# Side-chain changes in a nanobody directed at the terminase small subunit

Target, the terminase small subunit: MKKSAWRNRIQKACQAAGTYRECFDTVIDTLADILEKRDNAQEIFKKSGGNTIVKHVNKGGGTFLEKNPALVIIDDLNRTALTYWRDLGLTPKGLKAIDEKAMKPQKKDALAEVLKSLGD

Starting nanobody, numbered sequentially along its chain: QVQLVESGGGLVQAGGSLRLSCAASGSISIFNSVGWYRQAPGKQRELVAAISSNGRIKYADSVKGRFTISRDNAKNTVYLQMNSLKPGDTAVYYCNLSFSYKKYTIEYWGQGTQVTVSS

The two are predicted to dock like this:
């Protein structure tokens, strides 16, 4: 997916979560760029045959097996993206850090529960 | 697999022009570098021209002002217009698509096309 499409999707998600501020536009742009790169690496992985393990031919003509470099790149981009998702409040942990009221349980009628247990 | 097929090479007189084409079997827009390299007999392969993902273009000093790289993402094709050719431009020209991230690089190369410039 293109960077501009990611940017719009991220901004809409921040708006829906109540975390959007214009001063976050640079972070949103950075995350969109990361996700575009991740999507491009995924496309390369698929078009290369989608093999998790690939052969590497060293300069001596010998071969050995290694992780597909595309998967290593995808994994690192996903980890980096998760950091920005969290900073924007778009994970449960990130949302809690920004808006503790949204993560707190609804206040129970704790007095009513105690009175029920005492009065029966 | 992404496959690259170069065309447009051949024999040309010094001062002449050639246009190389590189047709890719898949999208070229997902790579963060597309370019042309060349290798003369007994020499190491060298960069001729490249387009990065942000649209920046880099040329080897020896070809600046004479060669023009371009691409057509809709046709998945990379071009090299070569003008004012010199005998020193004689080499096998290779198309390259690469995706680099930190220390990792994924590359695809064509089989190459011969360019021979006679004096």
């Amino acid at each position: 997916m293109k960077k501009s499409a990611w940017r719009n999707r991220i901004q809409k998600a921040c708006q829906a979560a109540g975390t959007y501020r214009e001063c976050f536009d640079t972070v949103i742009d950075t995350l969109a760029d990361i996700l575009e790169k991740r999507d491009n690496a995924q496309e390369i992985f698929k078009k290369s045959g989608g093999n998790t393990i690939v052969k590497h031919v060293n300069k001596g003509g010998g071969t050995f097996l290694e992780k597909n470099p595309a998967l290593v790149i995808i994994d690192d981009l996903n980890r980096t993206a998760l950091t920005y998702w969290r900073d924007l409040g778009l994970t449960p942990k990130g949302l809690k850090a920004i808006d503790e009221k949204a993560m707190k349980p609804q206040k129970k009628d704790a007095l009513a529960e105690v009175l029920k247990s005492l009065g029966d | 697999q992404v496959q690259l097929v170069e065309s447009g090479g051949g024999l040309v007189q010094a001062g002449g022009s050639l246009r190389l084409s590189c047709a890719a079997s898949g999208s070229i827009s997902i790579f963060n570098s597309v370019g042309w390299y060349r290798q003369a007999p007994g020499k190491q392969r060298e960069l001729v021209a490249a387009i990065s993902s942000n649209g920046r273009i880099k040329y080897a000093d020896s070809v600046k002002g004479r060669f023009t790289i371009s691409r057509d993402n809709a046709k998945n094709t990379v071009y090299l217009q070569m003008n004012s050719l010199k005998p020193g431009d004689t080499a096998v020209y290779y198309c390259n698509l690469s995706f680099s991230y930190k220390k990792y690089t994924i590359e695809y190369w064509g089989q190459g096309t011969q360019v021979t410039v006679s004096s």

All structures and shifts in binding described here are computational predictions, with no measurement to confirm them.

## I to S at position 30, F to L at position 99

In the starting design, which is the first reference, I30 of CDR1 rests against target N40, E43 and I44, and F99 of CDR3 against target A41, I44 and I73. With these changes included, the binder is predicted to underperform the reference, and neither is kept. S30 no longer reaches the target's E43, and L99 loses its I73. Both side chains are smaller and probably bury less surface.

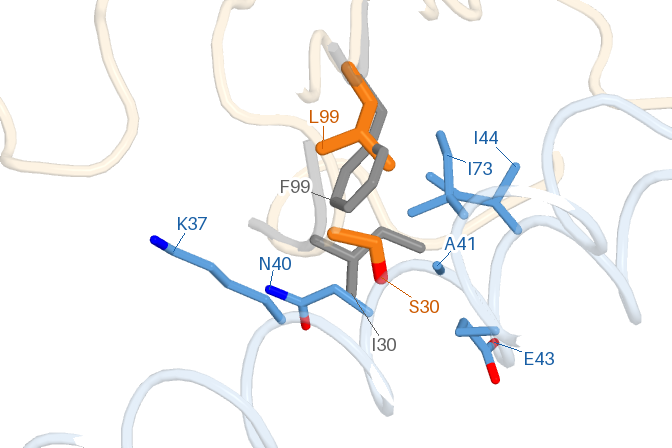
I to S at position 30 and F to L at position 99 beside target N40, E43, I44 and I73, with old side chains gray, new ones orange and target residues blue. These views use one predicted model apiece and draw its polar contacts as dashes; only those that persist from model to model count as bonds in the text.

## F to L at position 99, Y to D at position 101

The same change to F99 is paired with one at Y101, a CDR3 residue that lies against target I73, D76 and L77 and hydrogen-bonds to that aspartate. Once both are made, the modelled interaction is severely undermined, and the reference stands. No reliable pose emerges. Because L99 allowed a pose in the previous variant, suspicion falls on D101, which would put a negative charge near the target's D76.

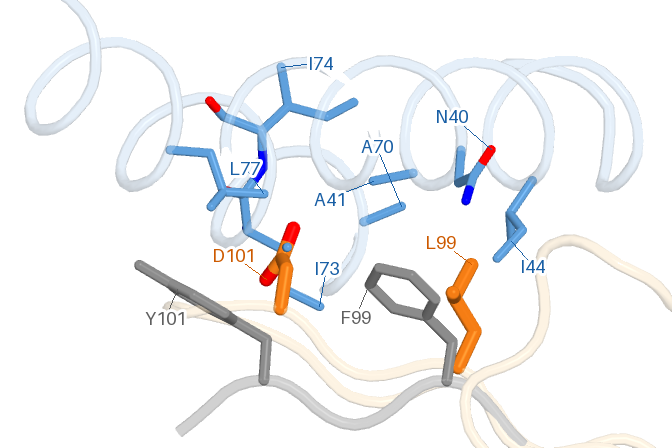
F to L at position 99 and Y to D at position 101, overlaid on the reference pose near target A41, I44, I73 and L77.

## N to D at position 32, S to T at position 33

Neither N32 nor S33, both in CDR1, has a stable contact with the target. Per the model, binding moves upward after these changes, and the variant becomes the reference. D32 forms a salt bridge with target K37, while T33 still makes no lasting contact. In CDR3, Y101 now rests on the same lysine, the S100 backbone hydrogen-bonds to it, and F99 reaches target N40. Charge pairing that settles the lysine against the binder is a plausible explanation, although T33 may help indirectly.

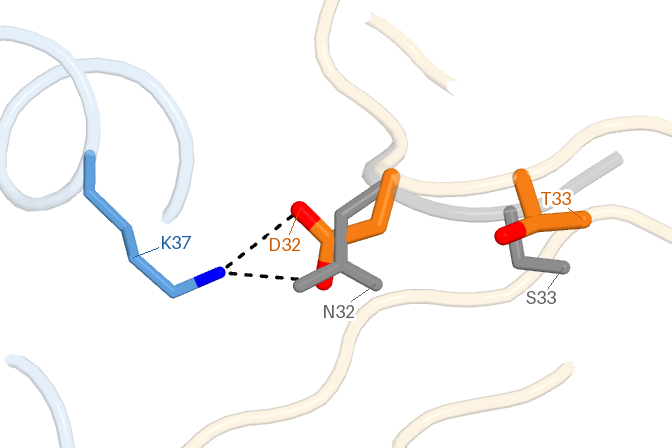
N to D at position 32 and S to T at position 33, shown with target K37.

## Y to R at position 101, I to L at position 106

The binder's Y101 spans target K37, I73, D76 and L77, and I106 of CDR3 sits in a nonpolar patch formed by target I44, P69, A70 and I73. The computed outcome is strongly negative for binding, so both changes are dropped. The variant cannot be placed with confidence. Arginine could in principle pair with the target's D76, but it lacks a ring for packing and may be repelled by its K37. Leucine, branched differently from isoleucine, may also fit the patch less well.

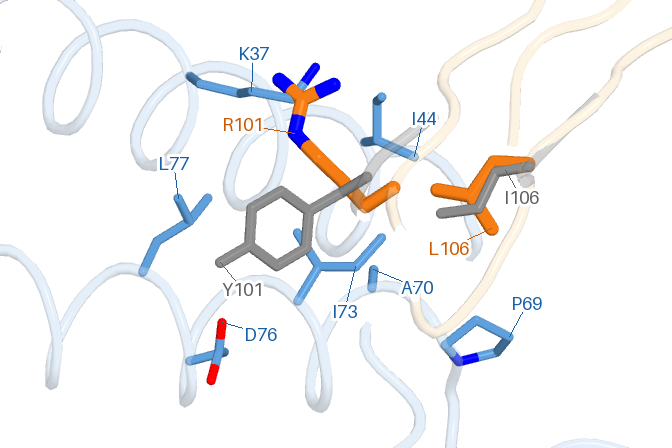
Y to R at position 101 and I to L at position 106, overlaid on the reference pose near target K37, I44, I73 and D76.

## F to K at position 31, Y to H at position 101

F31 of CDR1 contacts target I44, and the binder's Y101 hydrogen-bonds to target D76 alongside its packing. Predicted binding is sharply down against the reference, which is retained. The binder shifts, and K31 forms a salt bridge with target E36. H101 keeps the hydrogen bond but loses target K37. Despite new contacts from the binder's V2 and S29, its I30 leaves target N40 and E43, and its Q1 loses a backbone hydrogen bond to target K47. The new salt bridge apparently cannot repay the disrupted packing.

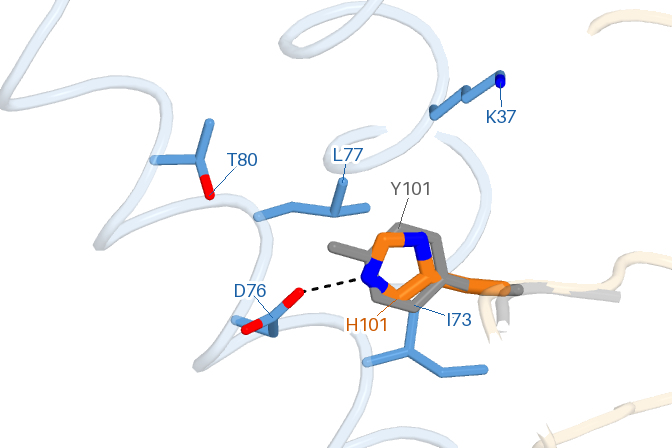
Y to H at position 101 among target K37, I73, D76, L77 and T80.

## D to Y at position 32, Y to L at position 108

The binder's D32 pairs with target K37, whereas Y108 of CDR3 only grazes target I44 and S48. This variant will presumably bind much more weakly than the reference and is set aside. In a displaced pose, Y32 lies against target K37 and hydrogen-bonds to target N40, and L108 meets target K47. The binder's I30 and Q1 lose the same contacts as in the previous variant. A bulky neutral ring seems a poor exchange for the salt bridge, though L108 may share responsibility.

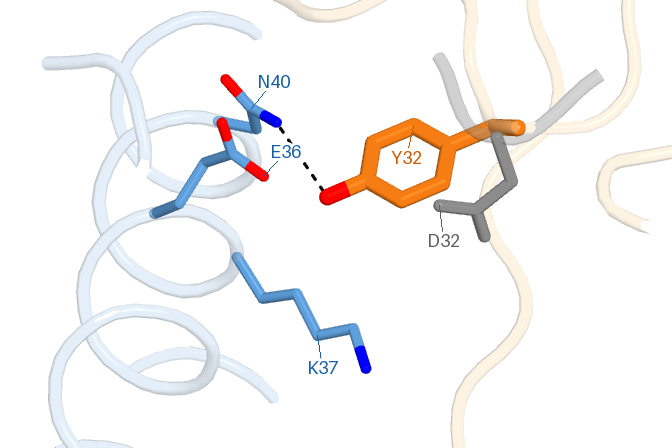
D to Y at position 32 beside target E36, K37 and N40.

## I to H at position 30, F to Q at position 99

The binder's I30 covers target N40, E43 and I44, while its F99 reaches target K37, N40, A41, I44 and I73. Carrying these changes, the binder is expected to fall far short of the reference, and neither goes forward. Its position on the target is unresolved. Both changes bring polar groups against the target's I44, where they would probably shed water without finding hydrogen-bond partners.

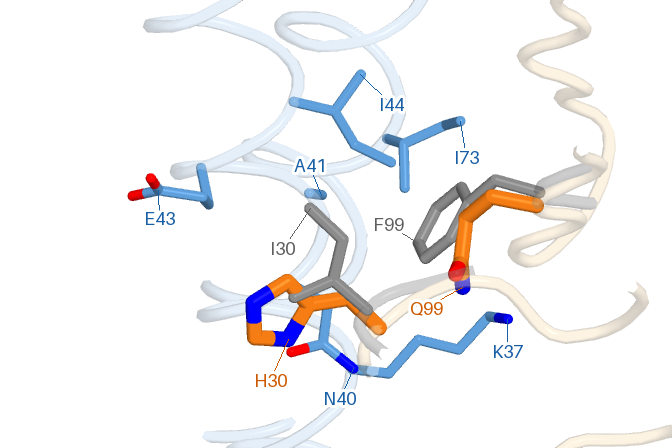
I to H at position 30 and F to Q at position 99, overlaid on the reference pose near target N40, A41, I44 and I73.

## F to I at position 99, Y to T at position 104

Here F99, central to the binder's packing, changes together with Y104 of CDR3, which leans on target V72 and I73. The predicted interaction is greatly weakened, leaving the reference in place. The pose moves, I99 retains only target I44, and the binder's Y101 loses its hydrogen bond to target D76. T104 keeps the tyrosine's partners and adds target P69. The lost packing points to position 99, where hydrophobicity without the ring's reach appears insufficient.

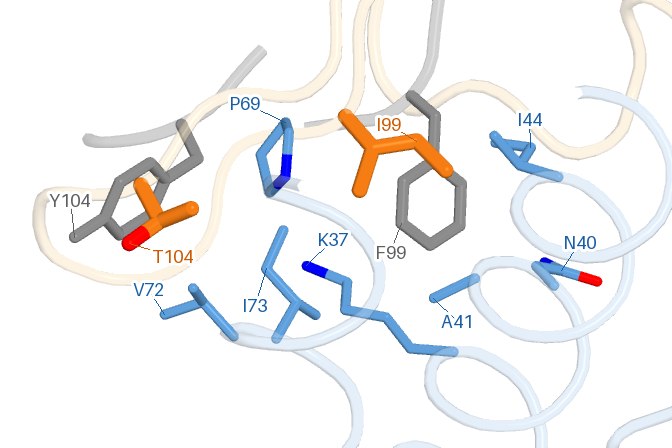
F to I at position 99 and Y to T at position 104 among target A41, I44, P69, V72 and I73.

## Y to T at position 104, Y to R at position 108

The change to Y104, the binder's contact with target V72 and I73, is now combined with one at the peripheral Y108. Modelled binding rises, and this variant becomes the reference. T104 again contacts target P69, V72 and I73, while R108 merely brushes target I44 and S48. The binder's Y101 moves its hydrogen bond from target D76 to T80, and its K102 trades a salt bridge with target D76 for simple packing.

Compact threonine may nestle better against this helix, but the contacts do not establish which change brings the gain. Its presence here does suggest that I99 was the main liability in the previous variant.

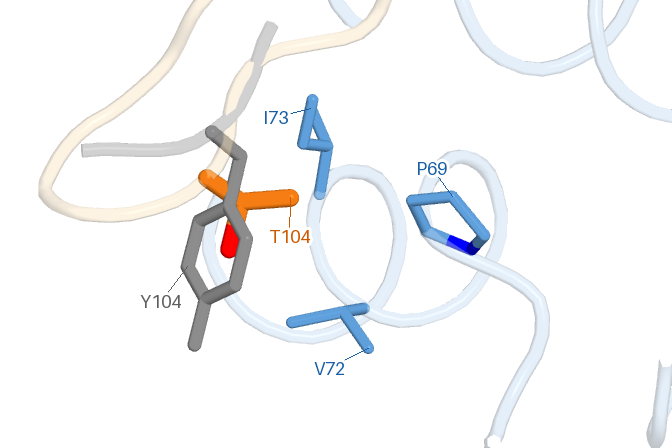
Y to T at position 104 against target P69, V72 and I73.

## F to E at position 31, K to Y at position 102

The binder's F31 touches target I44, and K102 of CDR3 lies against target D76. The computed result is heavily unfavorable for binding, and both changes are discarded. No dependable complex is obtained. Glutamate would replace a nonpolar contact with a charge, as lysine did earlier at position 31, and tyrosine would remove a positive charge beside the target's aspartate. Either could account for the loss.

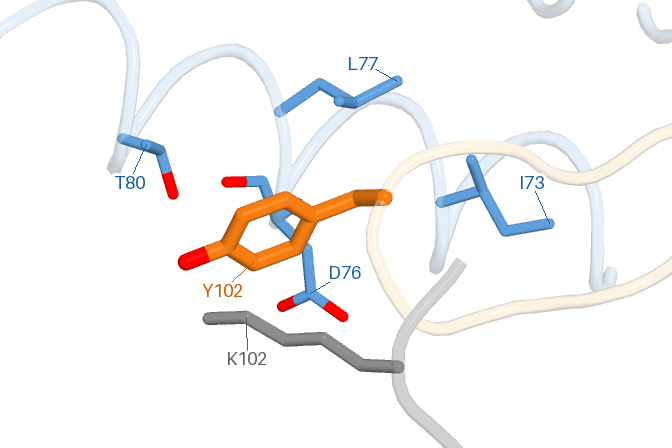
K to Y at position 102, overlaid on the reference pose near target I73, D76, L77 and T80.

## I to T at position 30, I to F at position 106

Both binder isoleucines contact target I44, with I30 also on target N40 and E43, and I106 on target P69, A70 and I73. Predicted binding is far below that of the reference, which is unchanged. The variant has no well-defined pose. Since a small polar residue at position 30 allowed one in the first variant, the likelier cause is F106, whose ring may crowd the nonpolar patch.

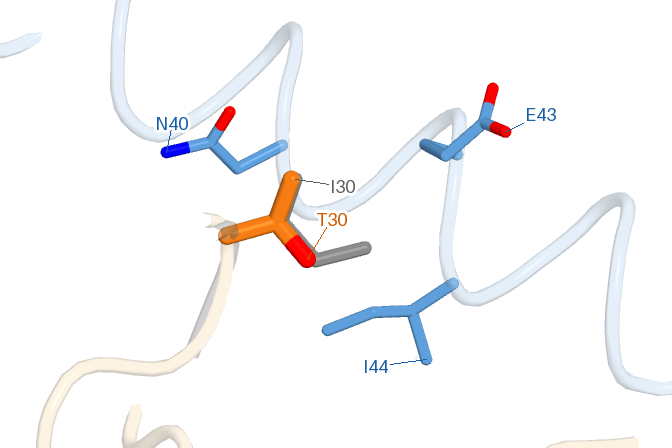
I to T at position 30, overlaid on the reference pose near target N40, E43 and I44.

## D to S at position 32, T to L at position 104

The binder's D32 supplies the salt bridge to target K37, and its T104 sits against target P69, V72 and I73. The variant is expected to bind far more weakly than the reference and is not adopted. Its placement is uncertain. Serine cannot pair charges with the lysine, yet the starting design held a pose without that bridge, so the shape of L104 may matter too. Size alone is an unlikely explanation, as position 104 once accommodated tyrosine.

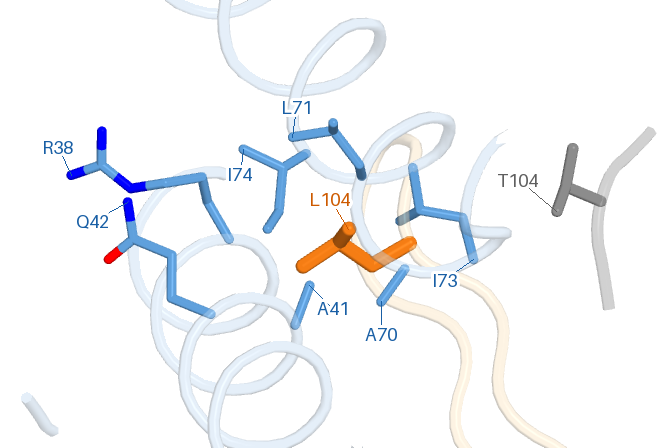
T to L at position 104, overlaid on the reference pose near target A41, A70, L71 and I73.

## F to M at position 99, Y to V at position 101

The binder's F99 and Y101 both contact target K37 and I73, and the tyrosine hydrogen-bonds to target T80. With these changes, the binder is predicted to trail the reference by a wide margin, so both rings stay. No trustworthy pose is found. Flexible methionine and short valine probably cannot reproduce the broad aromatic surfaces, and valine has no hydroxyl to offer.

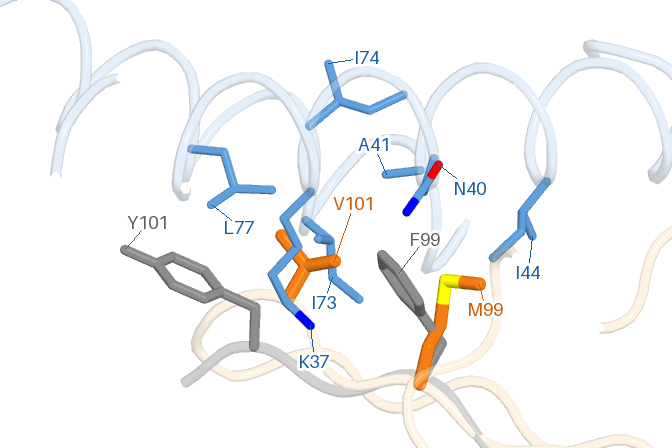
F to M at position 99 and Y to V at position 101, overlaid on the reference pose near target K37, I44, I73 and L77.

## K to R at position 102, I to W at position 106

The binder's K102 rests on target D76, and its I106 occupies the patch around target P69 and A70. The modelled interaction is badly impaired, and the reference is kept. The binding orientation cannot be settled. Arginine preserves the charge, which makes bulky tryptophan the stronger suspect. The leucine and phenylalanine variants at position 106 also fared poorly, suggesting a site selective for shape.

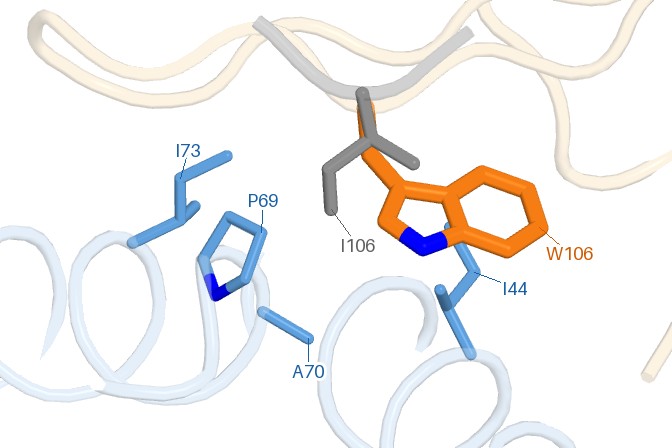
I to W at position 106, overlaid on the reference pose near target I44, P69, A70 and I73.

## D to E at position 32, K to Y at position 102

These binder residues each face an opposite charge, D32 at target K37 and K102 at target D76. Computed binding drops steeply, and neither change is retained. The model gives no credible arrangement. Glutamate keeps the charge but may be too long for the salt bridge. Y102 also appeared in an earlier variant that lacked a pose, so it could be responsible by itself.

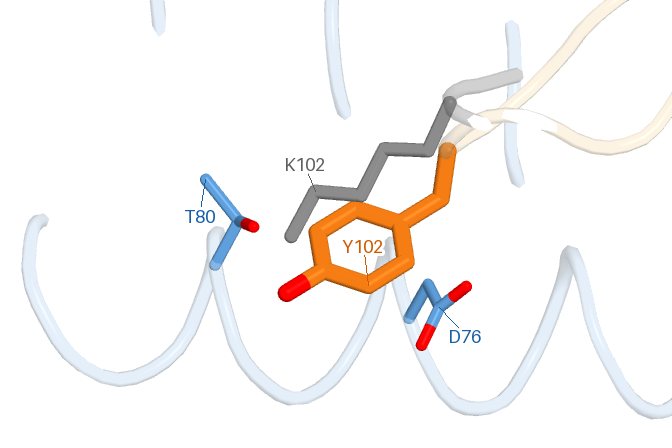
K to Y at position 102, overlaid on the reference pose near target D76 and T80.

## D to G at position 32, Y to K at position 101

The binder's D32 and Y101 both engage target K37, by salt bridge and packing respectively. The calculation is strongly negative for binding, and the reference stands. No convincing pose results. Glycine removes the lysine's acidic partner while K101 would bring a like charge nearby, and the lost ring probably costs packing on target I73 and L77 as well.

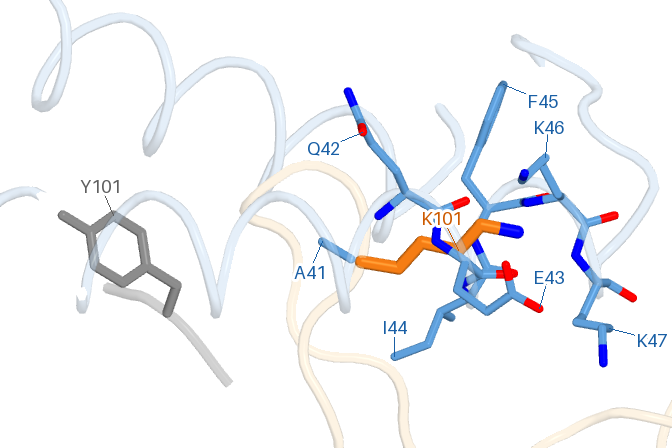
Y to K at position 101, overlaid on the reference pose, with target A41, E43, I44 and K47 among the residues drawn.

## The resulting design and what the target favors

The best design carries N to D at position 32, S to T at position 33, Y to T at position 104 and Y to R at position 108. It is predicted to bind far better than the starting nanobody, with a confidently modelled interface.

Final sequence: QVQLVESGGGLVQAGGSLRLSCAASGSISIFDTVGWYRQAPGKQRELVAAISSNGRIKYADSVKGRFTISRDNAKNTVYLQMNSLKPGDTAVYYCNLSFSYKKTTIERWGQGTQVTVSS

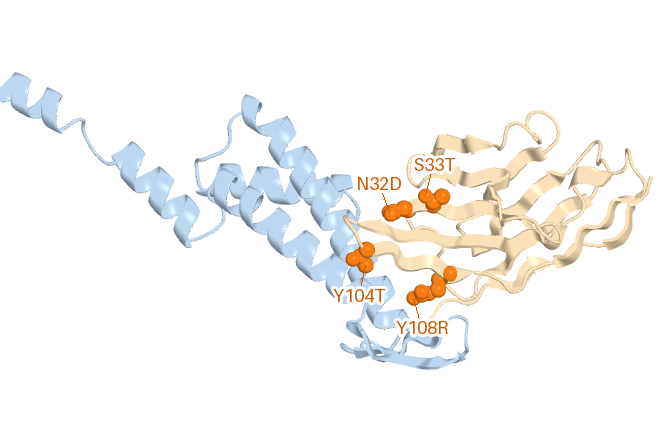
The whole final complex, with the target pale blue, the binder pale orange and side chains that differ from the start as orange spheres.

The predictions favor nonpolar coverage of the target's helical surface around I44 and I73, with polar contacts at its margins. On the binder, this means phenylalanine at position 99, tyrosine at 101 to pack and hydrogen-bond, and isoleucine at 106, supported by the hydrophobic I30 and F31. A short acidic side chain at 32 suits target K37, compact threonine at 104 suits target P69, V72 and I73, and lysine at 102 remains beside target D76. Backbone hydrogen bonds from the binder's Q1 and S100 complete the interface, while its T33 and R108 have little direct role.

Because the changes came in pairs, each preference is an inference. Taken together, the predictions argue against replacing the binder's rings at 99 and 101, enlarging or reshaping its residue 106, putting polar or charged groups at 30 and 31, and altering the charged pair of positions 32 and 102.